# Fitting a minibinder to a DUF86 domain-containing protein

A binder at this site has to solve a mixed chemical problem. The target, a DUF86 domain-containing protein from Mycolicibacterium, presents helices on which hydrophobic side chains lie among histidines and charged groups. The flanking loops expose backbone that needs hydrogen-bond partners to replace any displaced water.

Target sequence: MGLNSVQRERICGHLEFGVSRLRDLKASDVPSRAALENVDVLDAVLMKLQGAGESLHGVERAVNPKRKEDSKDPHYLDVRYPSEHWKGARHLRNIISHGYVTVDNDIVWDVIQNHVDGLIADMIAVIRDLSP

Starting 64-residue minibinder: MSSNWPGAQLTKFRNREGRLVYQVIRFEDDGSDKGELDLETEDYAEARRRAEELRREYLERRRR

Structure prediction before any mutation:
Amino acid sequence: MGLNSVQRERICGHLEFGVSRLRDLKASDVPSRAALENVDVLDAVLMKLQGAGESLHGVERAVNPKRKEDSKDPHYLDVRYPSEHWKGARHLRNIISHGYVTVDNDIVWDVIQNHVDGLIADMIAVIRDLSP
Amino acid sequence: MSSNWPGAQLTKFRNREGRLVYQVIRFEDDGSDKGELDLETEDYAEARRRAEELRREYLERRRR
């Protein structure tokens, strides 16, 4: 899929925002699973994970601005830069955005411990590939 | 341990009686990112097993 320079800049901007949110999460240095029982800690973590997932939707909007909300077509990132982390982050963002339920703390802790670094790395790899 | 990323998510809420209820949300391997309620139970171990099963099925479909 060919991108013009405006699309590349927008994609990189969205991904840089997502990386910034995830780096803020890492810098908050959540010390344990039990820390997530404090609702203020949990909400801050969820907000940053949601921001990262939003950045991935922003990438798709930059590529496909007319995409319908319920489209089943694959996202640009899933095709061009395959990674388990894209759908993981978007699925988690979907749950967080509903607002009336809470993601299970064991799930949140597992994401922090096992997936945030990989998500950051994959976002950075795309930024580097798209930068001149 | 078991992967919780992507394909299924586990959520919780307290019902009107104050009991903790778990929900397993299933996702299709497509671009819609829509989640659908698959299981609702007060039994955490049951919810965990179901979420793990759905993730395994999701990952298997991706490898097709």

Every structure and every effect on binding described here was computed rather than measured.

The starting binder met the target's helices with two loops and its strands, while its Leu10 and Lys12 paired, backbone to backbone, with the target's Asp104 and Thr102. Each variant was built on the best design so far and compared with it.

## 1. Q9V

Gln9, in the binder's first strand, rested against the target's Ile95. In the Q9V variant, the predicted interaction was preserved, and the edit was not kept. Valine still met Ile95 and added the target's Val103. A small, branched side chain apparently fitted here without offering any net advantage.

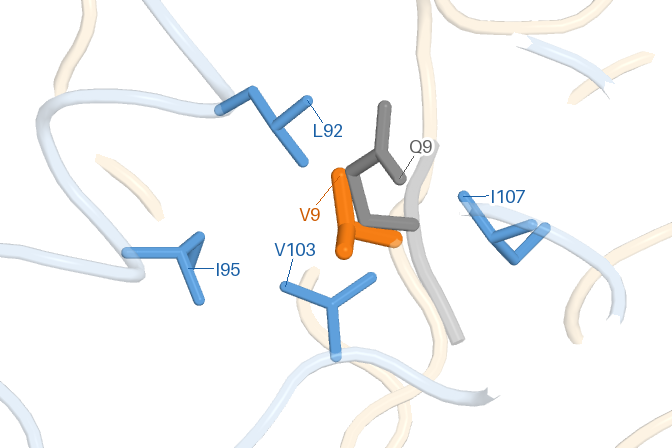
Q9V near the target's Leu92, Ile95, Val103 and Ile107, with the old side chain gray, the new one orange and target residues blue. Only one of the repeated predictions is pictured each time, with dashes for its possible hydrogen bonds; the text follows the consensus of the predictions, so the two can differ.

## 2. W5H

The binder's loop residue Trp5 hydrogen-bonded to the target's His85 and lay among Gly88, Ala89, Leu92, Val111 and His115. Set against the best design so far, W5H was predicted to bind far more weakly and was discarded. The variant could not be placed reliably on the target. Histidine's smaller, more polar ring probably cannot fill the pocket as the indole did.

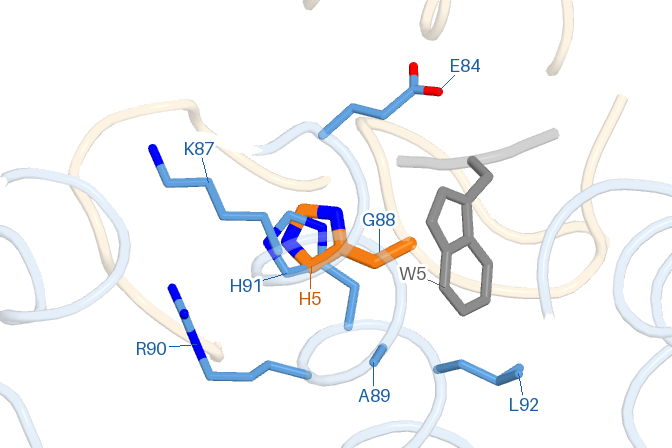
W5H laid onto the earlier design's pose, near the target's Gly88, Ala89 and Leu92.

## 3. E28A

Glu28, in a binder loop, only grazed the target's His91. Following E28A, the binder was expected to bind about as strongly as before, so glutamate stayed. Alanine was equally peripheral, although hydrogen bonds appeared from the binder's Asp29 backbone to the target's Lys87, and from its Asp33 to His91. The carboxylate seems to have contributed little.

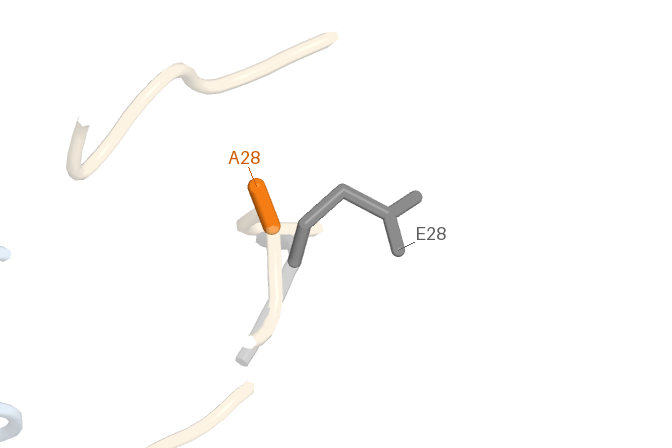
E28A, with no target residue close enough to be drawn.

## 4. D33R

The binder's Asp33 formed a salt bridge with the target's Arg90, touched His91 and hydrogen-bonded through its backbone to Asn94. The model indicated that D33R greatly weakened the interface, and it was dropped. No dependable binding geometry emerged. Reversing the charge presumably turned attraction to Arg90 into repulsion, while also demanding room for a much longer side chain.

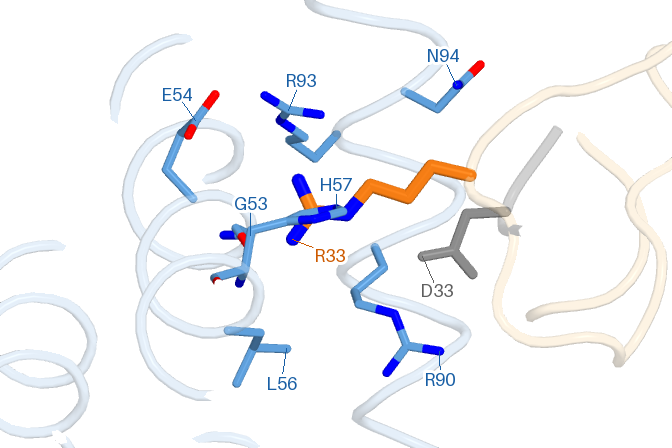
D33R laid onto the earlier design's pose, near the target's His57, Arg90, Arg93 and Asn94.

## 5. I25Y

Ile25, in the binder's second strand, leaned on the target's Ile95. Against the best design so far, I25Y came out ahead in predicted binding and was carried forward. Tyrosine kept Ile95 and reached His98, suggesting that the longer aromatic side chain covered surface that isoleucine could not. Elsewhere, the binder's Gln9, Thr11 and Asp33 gained contacts with the target's Leu92, Thr102 and His75, respectively.

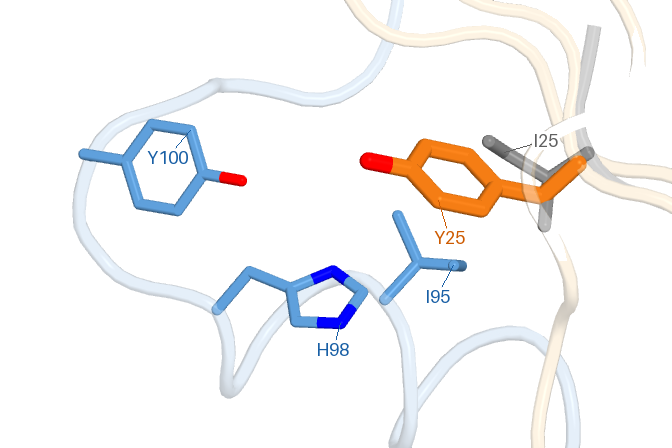
I25Y beside the target's Ile95, His98 and Tyr100.

## 6. G31Y

The binder's Gly31 made backbone hydrogen bonds to the target's Arg67 and His75, and to the main chain of Lys72. Swapping in G31Y gave a much weaker predicted binder, which was set aside.

Tyrosine kept the Arg67 and His75 bonds and touched target residues from Lys72 to His75, plus Asp78 and Lys87. However, the binder's main-chain pairing with Ser71 and Lys72 disappeared, as did its Asp29 salt bridge to Lys87, and its Arg62 came close to that like-charged lysine. The ring probably gained its contacts by displacing a closely fitted loop.

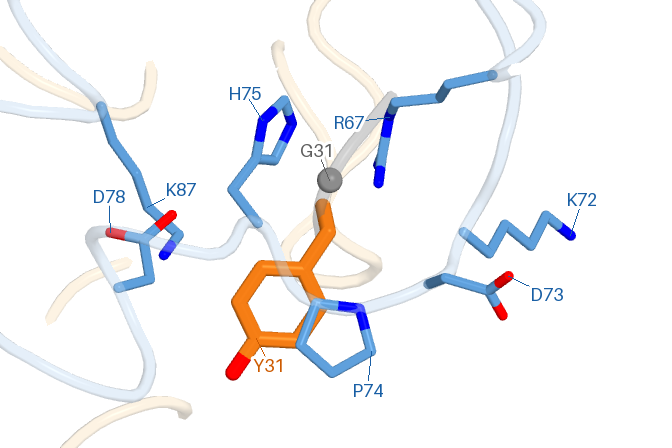
G31Y among the target's Arg67, Lys72, Asp73, Pro74, His75, Asp78 and Lys87.

## 7. D30Y

In the same binder loop, Asp30 lay against the target's Lys72. In the D30Y variant, the computed interaction was severely weakened, and aspartate was retained. The variant's position on the target was too uncertain to assign contacts. A small acid plausibly suits the neighboring lysine and the loop's shape better than a bulky, neutral ring.

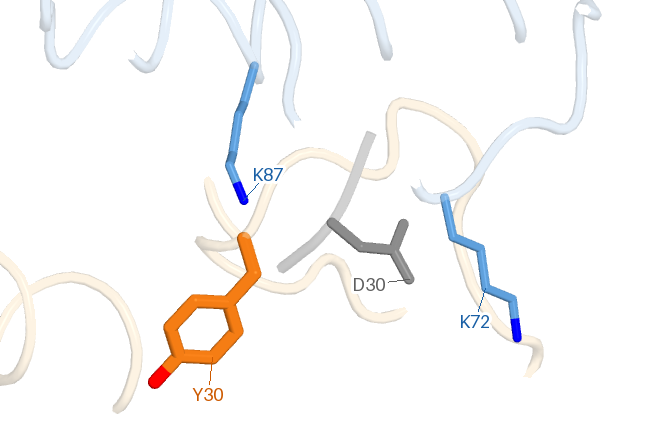
D30Y with the target's Lys72 and Lys87.

## 8. R55I

Arg55, on the binder's helix, just brushed the target's Ile107. Compared with the best design so far, R55I was predicted to bind more weakly and was not adopted. Isoleucine found no consistent partner. The binder's Arg48 gained a salt bridge to the target's Asp104, but its Pro6 and Thr11 lost touch with Gly88 and Thr102. The cost may therefore have come from a shift in how the binder sat.

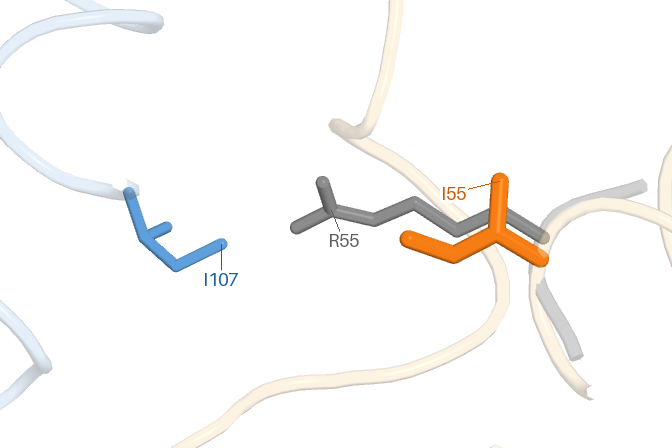
R55I and the target's Ile107.

## 9. D29W

The binder's Asp29 formed a salt bridge with the target's Lys87. Following D29W, modelled binding was weaker, so the edit was left behind. Tryptophan only skimmed Lys87. An indole can lie along a lysine side chain, but here it apparently gave too little in exchange for the ion pair.

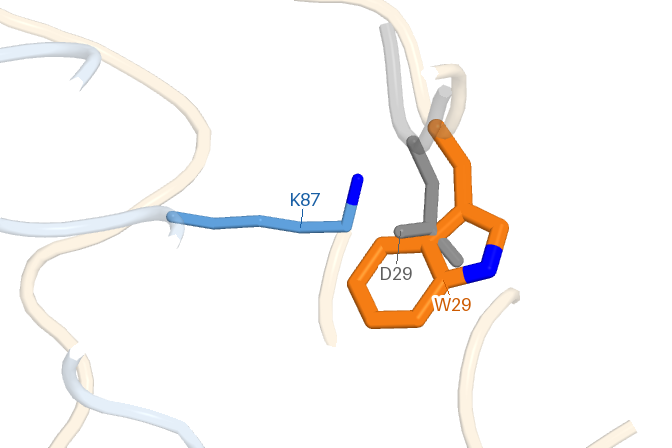
D29W and the target's Lys87.

## 10. Y58I

Tyr58, on the binder's helix, sat against the target's His91. According to the model, Y58I weakened the interface, and tyrosine stayed. Isoleucine made no lasting target contact, and the binder's Gly7 lost its backbone hydrogen bond to His91, amid other small gains and losses. The ring probably supplied the reach needed to hold that histidine from the helix.

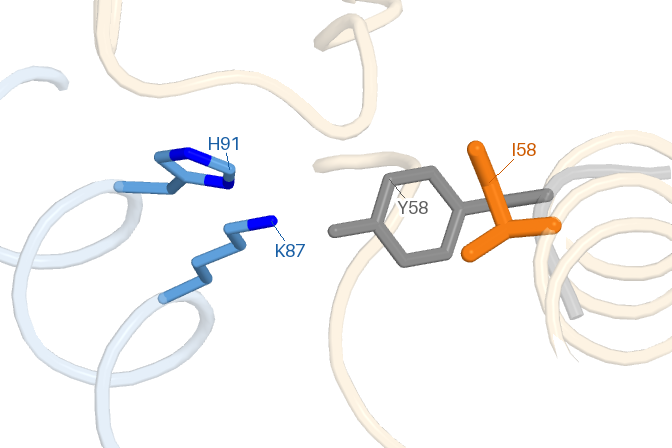
Y58I near the target's Lys87 and His91.

## 11. P6A

Pro6, next to the binder's Trp5, touched the target's Lys87 and Gly88. P6A beat the best design so far on predicted binding and joined I25Y. Alanine kept only Lys87, while the binder's Leu10 settled against the target's Ile107. Removing proline's backbone constraint may have let the loop and adjoining strand seat better, though the contacts alone do not establish that.

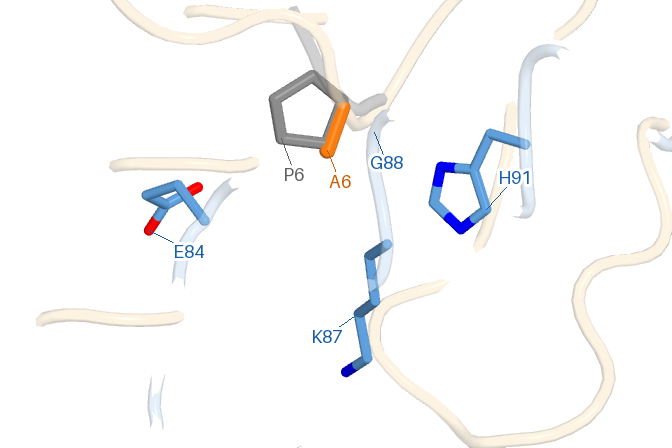
P6A near the target's Glu84, Lys87, Gly88 and His91.

## 12. Q9L

The binder's Gln9 now touched both Leu92 and Ile95 of the target. With Q9L swapped in, the binder was expected to bind far more weakly, and glutamine remained. Leucine kept both contacts and added the target's His91, while the binder's Thr11 lost Thr102. That hardly explains so large a drop. Since valine was tolerated, albeit in an earlier background, leucine's shape is a likelier cause than hydrophobicity itself.

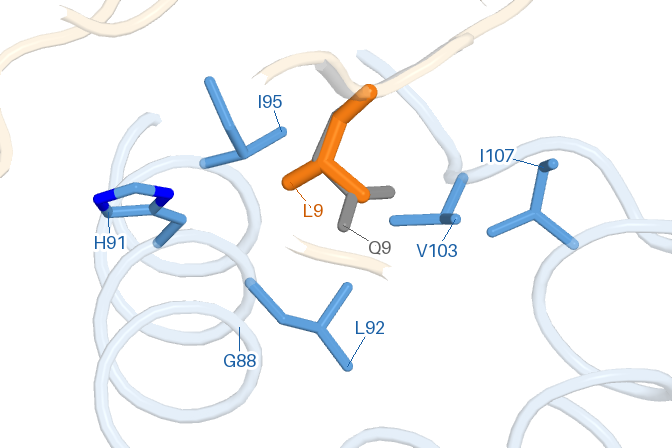
Q9L near the target's His91, Leu92, Ile95, Val103 and Ile107.

## 13. L59I

Leu59, on the binder's helix, had no persistent contact with the target. In the L59I variant, the predicted interaction was weakened, and the edit was discarded. Isoleucine made no stable contact either, and the binder's Thr11 again lost the target's Thr102. Beta-branched residues suit helices less well, so an indirect effect is plausible, but the contacts leave the cause open.

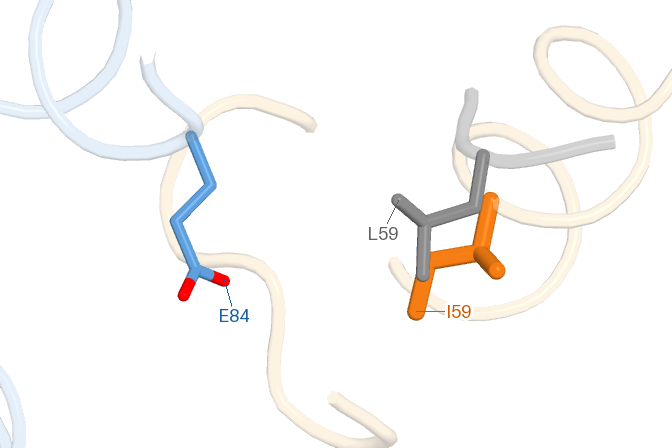
L59I and the target's Glu84.

## 14. F13H

Phe13, in the binder's first strand, rested on the target's Val101. Relative to the best design so far, F13H was predicted to bind more tightly and was kept alongside P6A and I25Y. Histidine touched the same valine. A more polar ring may suit this end of the interface, but no new contact accounts for the gain.

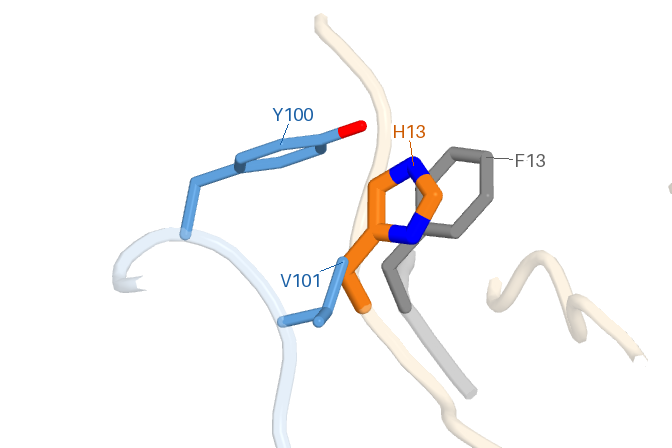
F13H beside the target's Tyr100 and Val101.

## 15. F27S

The binder's loop residue Phe27 lay across the target's His91, Asn94 and Ile95. Following F27S, predicted binding fell sharply, so phenylalanine was retained. The model could not settle on a convincing complex. Serine is probably too small and polar to replace a ring covering that stretch of helix.

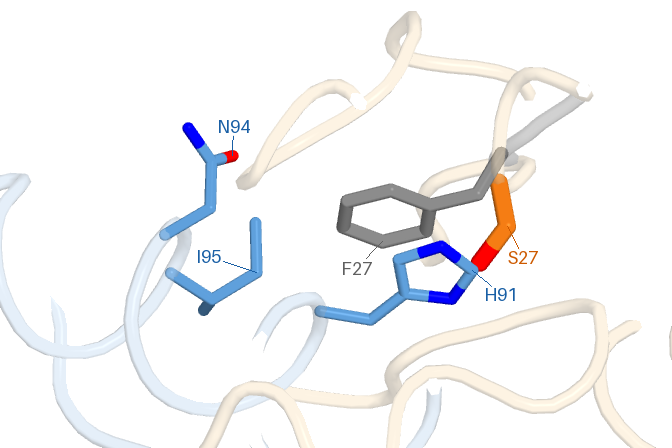
F27S laid onto the earlier design's pose, with the target's His91, Asn94 and Ile95.

## 16. W5S

The binder's Trp5 still hydrogen-bonded to the target's His85 and occupied the same pocket, now also touching Leu119. In the model, W5S greatly weakened the interface, and it was not kept. Serine made only glancing contact with the target's Gly88. The binder's Asp29 lost its salt bridge and its Gly31 lost bonds to Arg67 and Lys72, although its Asp30 gained a salt bridge to Lys72. As with histidine, underfilling the pocket seems to have unsettled the wider interface.

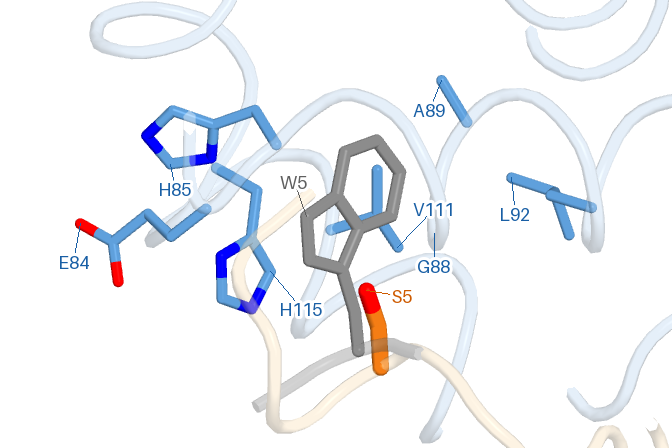
W5S near the target's His85, Gly88, Ala89, Leu92, Val111 and His115.

## What this target wants from a binder

The best design overall carried P6A/F13H/I25Y. It was predicted to bind far better than the start, with a confidently modelled interface.

Final sequence: MSSNWAGAQLTKHRNREGRLVYQVYRFEDDGSDKGELDLETEDYAEARRRAEELRREYLERRRR

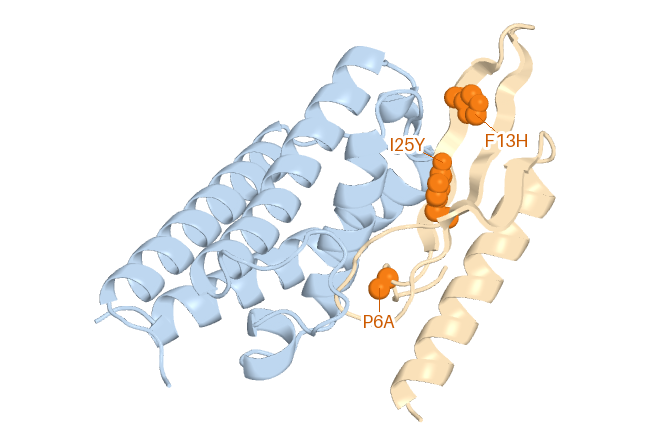
The final complex, with the target pale blue, the binder pale orange and side chains that differ from the start as orange spheres.

The predictions favor aromatic side chains against the target's helices: the binder's Trp5 in the pocket by His85 and Leu92, Phe27 and Tyr58 against His91, and Tyr25 spanning Ile95 and His98. They also favor alanine over proline at binder position 6 and histidine over phenylalanine at 13, for less certain reasons.

Facing the target's Lys87, Lys72 and Arg90, the model prefers the binder's aspartates at 29, 30 and 33, with glycine at 31 allowing close backbone pairing. The binder's first strand kept its main-chain bonds to the target's Thr102 and Asp104, though no edit tested them directly.

The predictions argue against shrinking the aromatic anchors, putting bulk or positive charge into the acidic loop, and placing leucine at binder position 9 or isoleucine at 55 or 59. Extra contacts alone did not ensure better predicted binding, particularly when they came at the expense of backbone hydrogen bonds and ion pairs.